Q: How does a small helical binder grip a helix whose greasy side chains lie among charged ones? The target is a DUF1842 domain-containing protein from Insolitispirillum peregrinum.

Target sequence: MVGLFLLDLTVAPQELGAYVVNLHLTVNVVSKHLSGVAIISQPGIWGSPTETIPVWGSYGTVTVGGKQVNTLHLVGSPAGPDSTLAPTFYLVAVLDGWTSGTASFRYDSASYVDCKVFQSSAPVEQAAVKYQPIHALYAVALQDAQVSGDTARLSATISAAEEQLKAFEAVEAALPALKAEIARLEAK

Starting minibinder: SKRRERTLKDMKELAVRLLRVLKRDKDDLNRKFQILYRILTLLKRAMPEEEFREFANKLKEKALEIFGDPEDEVYQIIIDIINYVESQ

Computed backbone of the complex, before any changes:
Amino acid sequence: MVGLFLLDLTVAPQELGAYVVNLHLTVNVVSKHLSGVAIISQPGIWGSPTETIPVWGSYGTVTVGGKQVNTLHLVGSPAGPDSTLAPTFYLVAVLDGWTSGTASFRYDSASYVDCKVFQSSAPVEQAAVKYQPIHALYAVALQDAQVSGDTARLSATISAAEEQLKAFEAVEAALPALKAEIARLEAK
Amino acid sequence: SKRRERTLKDMKELAVRLLRVLKRDKDDLNRKFQILYRILTLLKRAMPEEEFREFANKLKEKALEIFGDPEDEVYQIIIDIINYVESQ
Repeated sequence: MVGLFLLDLTVAPQELGAYVVNLHLTVNVVSKHLSGVAIISQPGIWGSPTETIPVWGSYGTVTVGGKQVNTLHLVGSPAGPDSTLAPTFYLVAVLDGWTSGTASFRYDSASYVDCKVFQSSAPVEQAAVKYQPIHALYAVALQDAQVSGDTARLSATISAAEEQLKAFEAVEAALPALKAEIARLEAK
Repeated sequence: SKRRERTLKDMKELAVRLLRVLKRDKDDLNRKFQILYRILTLLKRAMPEEEFREFANKLKEKALEIFGDPEDEVYQIIIDIINYVESQ
């Protein structure tokens, strides 16, 4: 039996315009391994690109004053864990249980310390955290994910009205290729 | 405009068609999830937040209808992607 549970965290720097990281992790409680994806965006910049990269690492648990503290160590790279290329993402976090805490991370050349960490959605309560193979499939399925940044980058410096027009034009530009790709997938 | 409405409707329909592909065919899941993510990101930026929220809710309902099993692994990833894009 492999003990797995899902962990969805947001890592938010306290700096405007910073990258925000959404982690979708599978936690292996037997091996203490972490795997999954980091979705990295700049929500304070209009049309900024979003990148999805595989992440992997490990955690350790210590009890301090009767409280469970989990320390997480992650690295990430678009090339995945089997590549010899240097990671583009590094994160360390210290969590109170699995729900909240602090982190520091580096993404490419940007570094952020003292980031807040919290669960990304209505979290599964610690007592209700359960084995869910979905994050293992999710991590594998997204490991080679390609994130198009073209639409986001084009609108990053444009006024709100021009940004919305550019966003619609990006939909128009992408529609024929996406339609063709989905038609190919349907024909299989 | 009518052109805008038709274009956005077509992109929304592609999302639904992709859900049906994801139910039927488990090959190349990573690429299909990224296509779904791209479709949702494009739509989110091209429409008001309330309009996207309404679409996201309807798409989650359609996903459950297509998959039929809320414990289906692919279904749960689809829901996670929709929720993530909506939260941005």

A: It must cover the hydrocarbon while accommodating the charges. Initially, binder helices 1 and 2 cover the target's F168, V171, L175, L178 and I182, with arginines pairing with its E172, E181 and E186. All structures here are models, and every effect on binding is a prediction.

Q: What happens in the first trial, with binder mutations R17->E and E73->Y?

A: Predicted binding is weaker. R17 forms a salt bridge with the target's E186, which glutamate could repel, while E73 has no lasting contact. The variant cannot be placed reliably, so repulsion is only an inference.

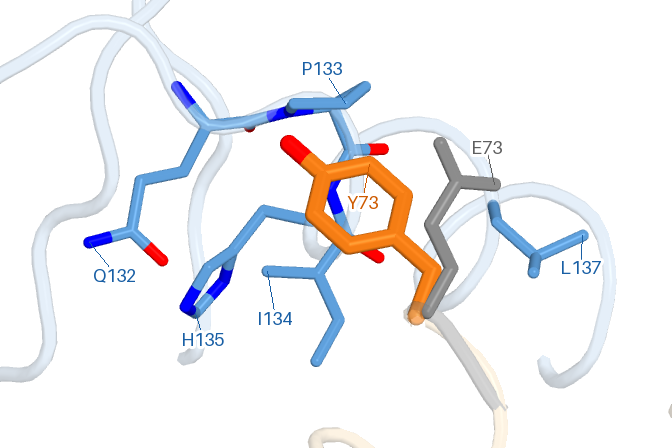
E73->Y near target P133, I134 and H135, with the old side chain gray, the new one orange and target residues blue. These views use one predicted model apiece and draw its polar contacts as dashes; the text goes by what most predictions agree on, which may be fewer bonds.

Q: And L14->W, R45->H and E73->L?

A: They weaken predicted binding. L14 nestles among the target's L178, K179 and I182, where tryptophan may be too bulky. R45 only grazes target A167, and the new arrangement is uncertain.

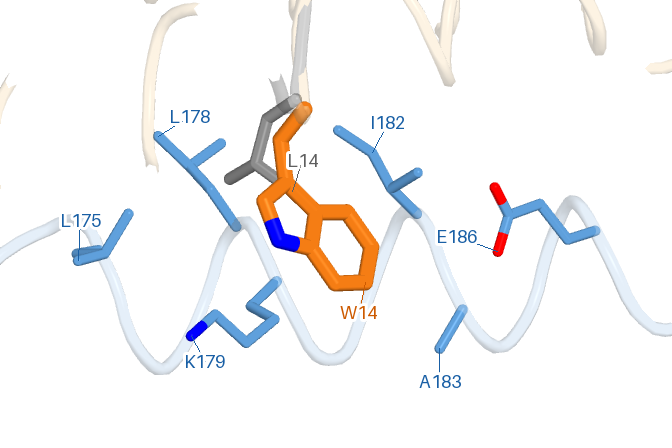
L14->W beside target L178, K179 and I182.

Q: What about Q34->E, I77->T and D80->E?

A: Predicted binding is essentially unchanged. The binder shifts, but these positions in helices 2 and 4 hold no steady contact before or after. The starting sequence remains the working design.

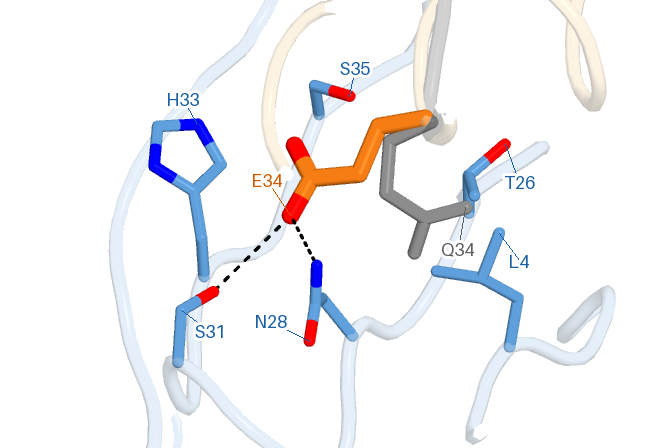
Q34->E with target T26, N28 and H33.

Q: How do R17->L, D25->E and R38->L fare?

A: Predicted binding is much weaker, with no dependable pose. Leucine cannot keep R17's salt bridge to target E186. D25 and R38 merely brush the target's K188 and A174, though their mutations could also contribute.

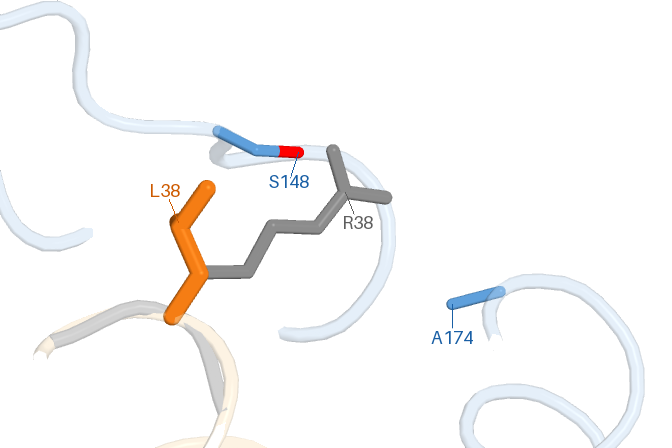
R38->L near target S148 and A174.

Q: And L8->W, R24->H and E73->F?

A: The result is weaker predicted binding. In helix 1, L8 rests against target V171, and R24 hydrogen-bonds to the backbone of target L185 and E186. Tryptophan might crowd the first contact and histidine fall short of the second, but the variant's position is unresolved.

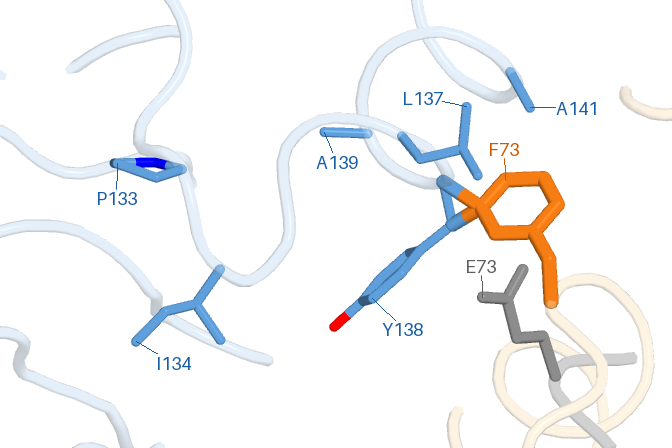
E73->F near target P133, I134 and L137.

Q: What of R24->L, N30->W and A46->L?

A: Binding is predicted to be weaker. Leucine's side chain cannot donate R24's hydrogen bonds, and both helix 2 mutations add bulk, where A46 meets target A167 and N30 skims target Q143. No trustworthy pose shows which matters.

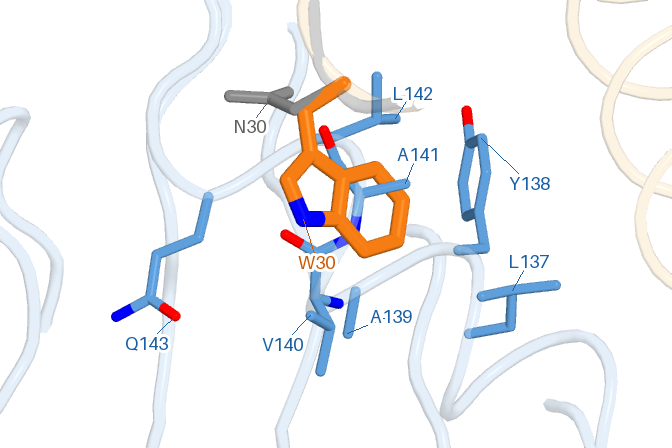
N30->W near target Y138, A141 and Q143.

Q: What follows from Y37->M, E61->R and D80->E?

A: Predicted binding is stronger, and this becomes the working design. The binder repositions, yet none of these residues, in helices 2, 3 and 4 respectively, touches the target consistently before or after. Their contacts do not explain the gain.

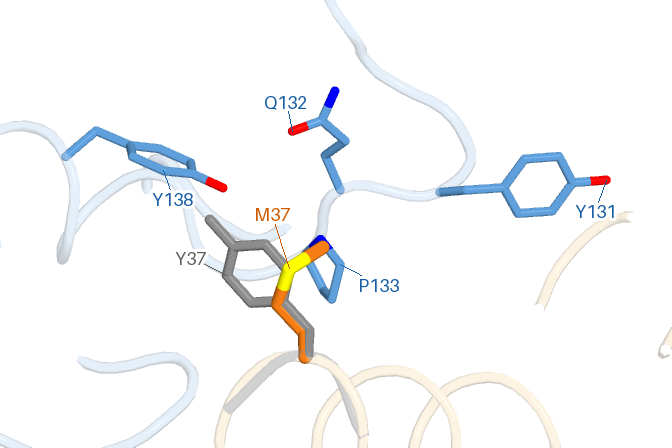
Y37->M with target Y131, P133 and Y138.

Q: Next, R3->K, I39->N and L42->Q?

A: Predicted binding becomes much weaker. I39 and L42 cover the target's L178 and A170, and polar amides probably suit that greasy surface poorly. Lysine keeps the charge with which R3 pairs with target E172, but has less reach. The variant has no reliable placement.

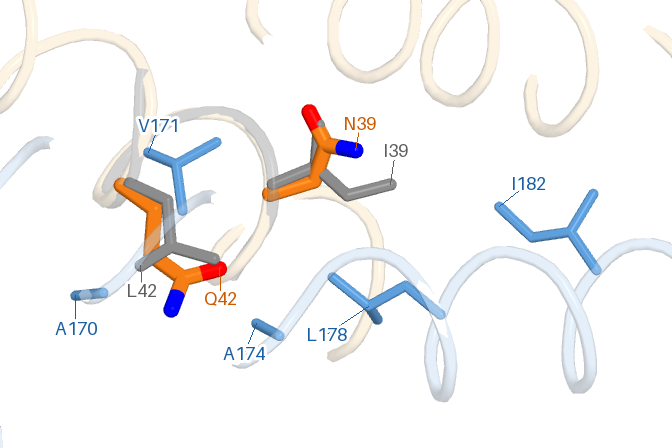
L42->Q and I39->N near target A170, A174 and L178.

Q: And R17->Y with R45->P?

A: This pair gives weaker predicted binding and an uncertain pose. It removes the charges behind two salt bridges, R17 to target E186 and, in this working design, R45 to target E163. Proline may also distort helix 2.

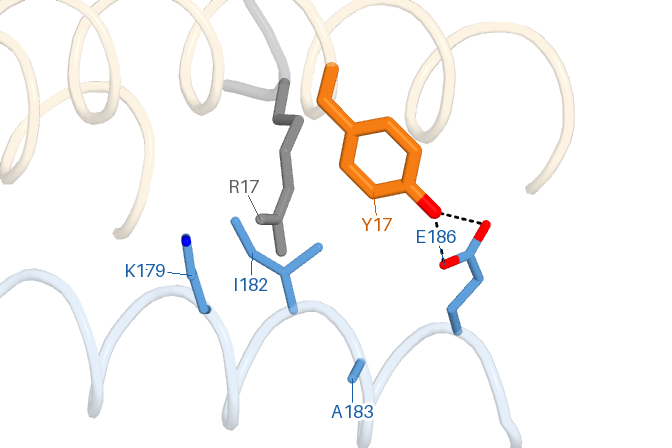
R17->Y beside target I182 and E186.

Q: What do Q34->E and L42->M do?

A: Predicted binding is much stronger, and both carry forward. Flexible M42 lies against target V171 and A174, whereas leucine met A170. Position 34, previously without a partner, now touches V62 on a target strand.

Binder I39 loses target L178, but N30 gains a hydrogen bond to the backbone of target T61, M37 reaches target V64, and E71 meets target R106. Engaging the strands alongside the helix plausibly explains the gain, though neither mutation is tested alone.

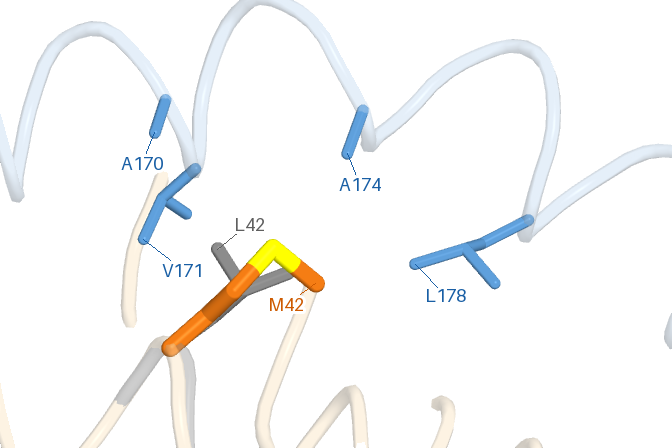
L42->M beside target A170, V171 and A174.

Q: How about R45->H, A46->W and I77->Y?

A: Much weaker binding is predicted. A46 sits against target A167, and I77 now contacts target V92, so large rings may not fit. R45 has only glancing contacts. The variant's pose is too uncertain to confirm crowding.

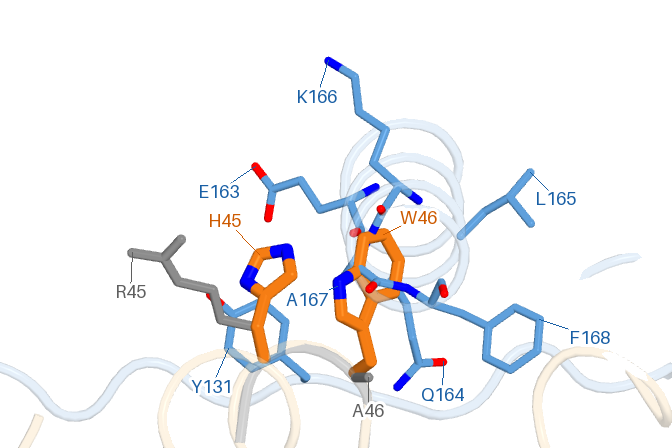
A46->W and R45->H near target Q164, A167 and F168.

Q: And I77->K alone?

A: Predicted binding is much weaker. Lysine loses isoleucine's contact with target V92, the binder shifts, and its N30 and E34 release target G60, T61 and V62. A charge seems ill suited to this hydrophobic spot. Threonine was tolerated earlier, but position 77 then had no steady partner.

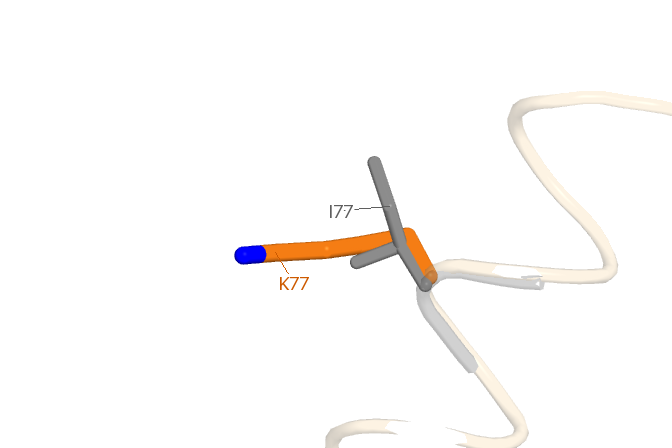
I77->K, with no target residue close enough to draw.

Q: What about F33->L?

A: It makes predicted binding stronger and joins the working design. Neither side chain at this helix 2 position holds a target contact. Binder I77 gains target V94, while R17 and Q76 lose close packing with target E186 and V92, respectively. The effect is presumably indirect, perhaps through how the binder's helices settle together.

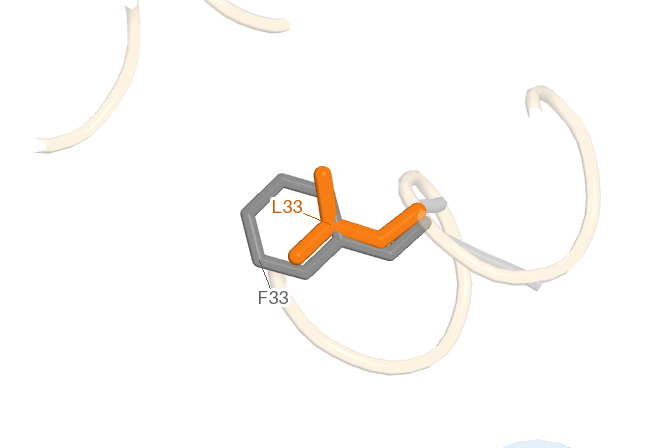
F33->L, with no target residue near enough to show.

Q: And R24->V with D27->E?

A: These leave predicted binding much weaker. Valine loses R24's hydrogen bonds to the backbone of target L185 and E186, while loop position 27 stays unengaged. The binder moves, giving up contacts with target T61, V62 and E181. R24 may be an anchor, consistent with the histidine and leucine trials, although it never changes alone.

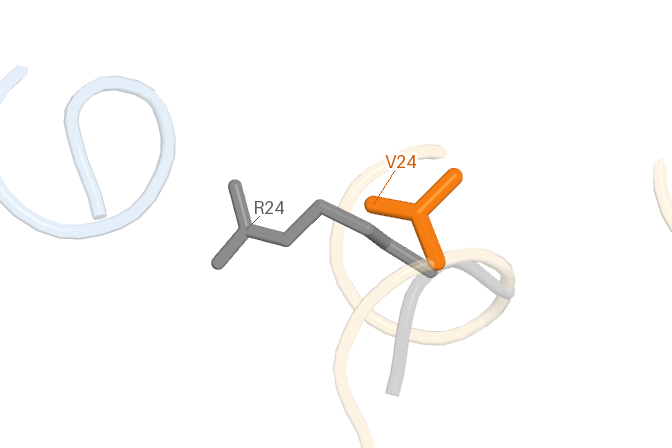
R24->V, with no target residue within drawing range.

Q: What comes of R3->Y, D10->E and E34->N?

A: Predicted binding turns out much weaker. Y3 exchanges the salt bridge with target E172 for a hydrogen bond and contact with target F168. E10 preserves aspartate's contacts with target L175 and K179. N34 loses glutamate's hold on target V62 and the T63 backbone, and binder M37 and I77 also shed strand contacts. The lost charge pair and looser grip on the strands are both plausible causes.

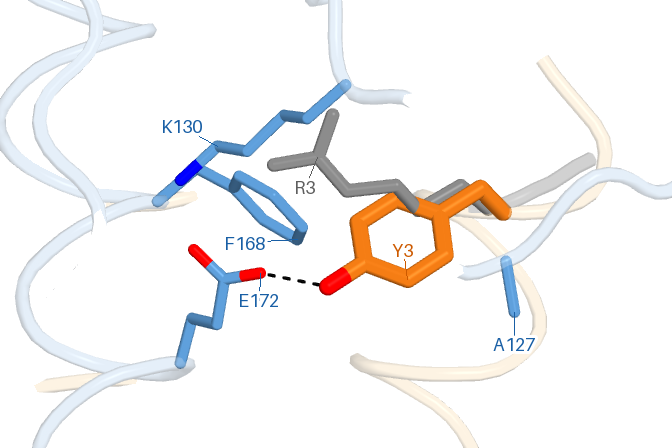
R3->Y beside target F168 and E172.

Q: And R3->I, L14->M and N30->K?

A: The prediction is much weaker binding, with a shifted pose. I3 touches target V129 instead of pairing with E172. M14 retains target K179 and I182 but loses L175 and L178. K30 lacks asparagine's hydrogen bond to the backbone of target T61. Both helix and strand contacts suffer, so blame cannot be assigned to one mutation.

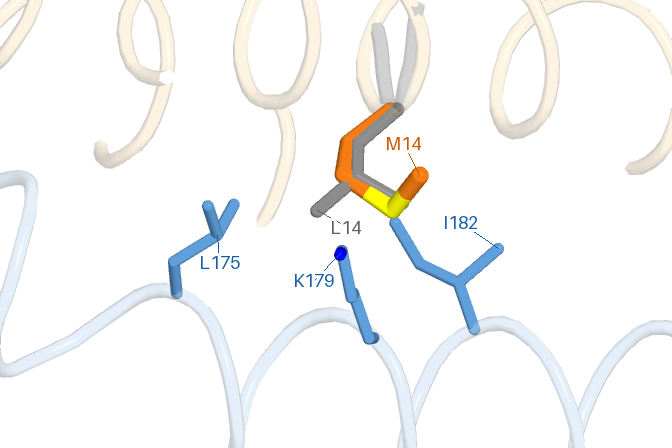
L14->M beside target L175, K179 and I182.

Q: Which design is best overall?

A: The one carrying F33->L, Q34->E, Y37->M, L42->M, E61->R and D80->E. Its predicted binding is much stronger than the start's, and its interface is modelled with confidence.

Final sequence: SKRRERTLKDMKELAVRLLRVLKRDKDDLNRKLEILMRILTMLKRAMPEEEFREFANKLKRKALEIFGDPEDEVYQIIIEIINYVESQ

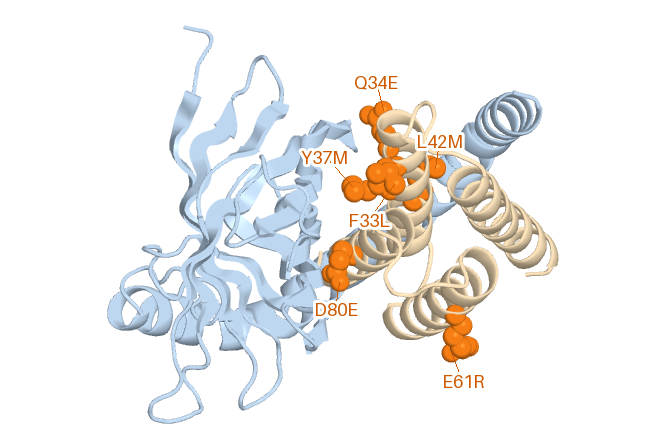
The final complex, with the target pale blue, the binder pale orange and side chains that differ from the start as orange spheres.

Q: What does this target want from a binder?

A: The predictions favor gripping its helix and strands together. Along the helix, they favor nonpolar binder residues: M11 and L14 over target L175 and L178, I35 against target I182, M42 against target A174, and a small A46 opposite target A167. Around these, binder R3, R17 and R31 pair with target E172, E186 and E181, D10 pairs with target K179, and R24 donates hydrogen bonds to the backbone.

On the strands, they favor hydrophobic M37 against target V62, V64 and V69, and I77 against target V92 and V94. Polar N30 and E34 hydrogen-bond to the backbone of target T61 and T63, and E80 to target T102 and S104.

The clearest thing to avoid is lysine at binder position 77. Designs that remove the flanking arginines, put large rings in close-fitting positions or make helix 2's greasy face polar also have weaker predicted binding, though that evidence comes from combined mutations.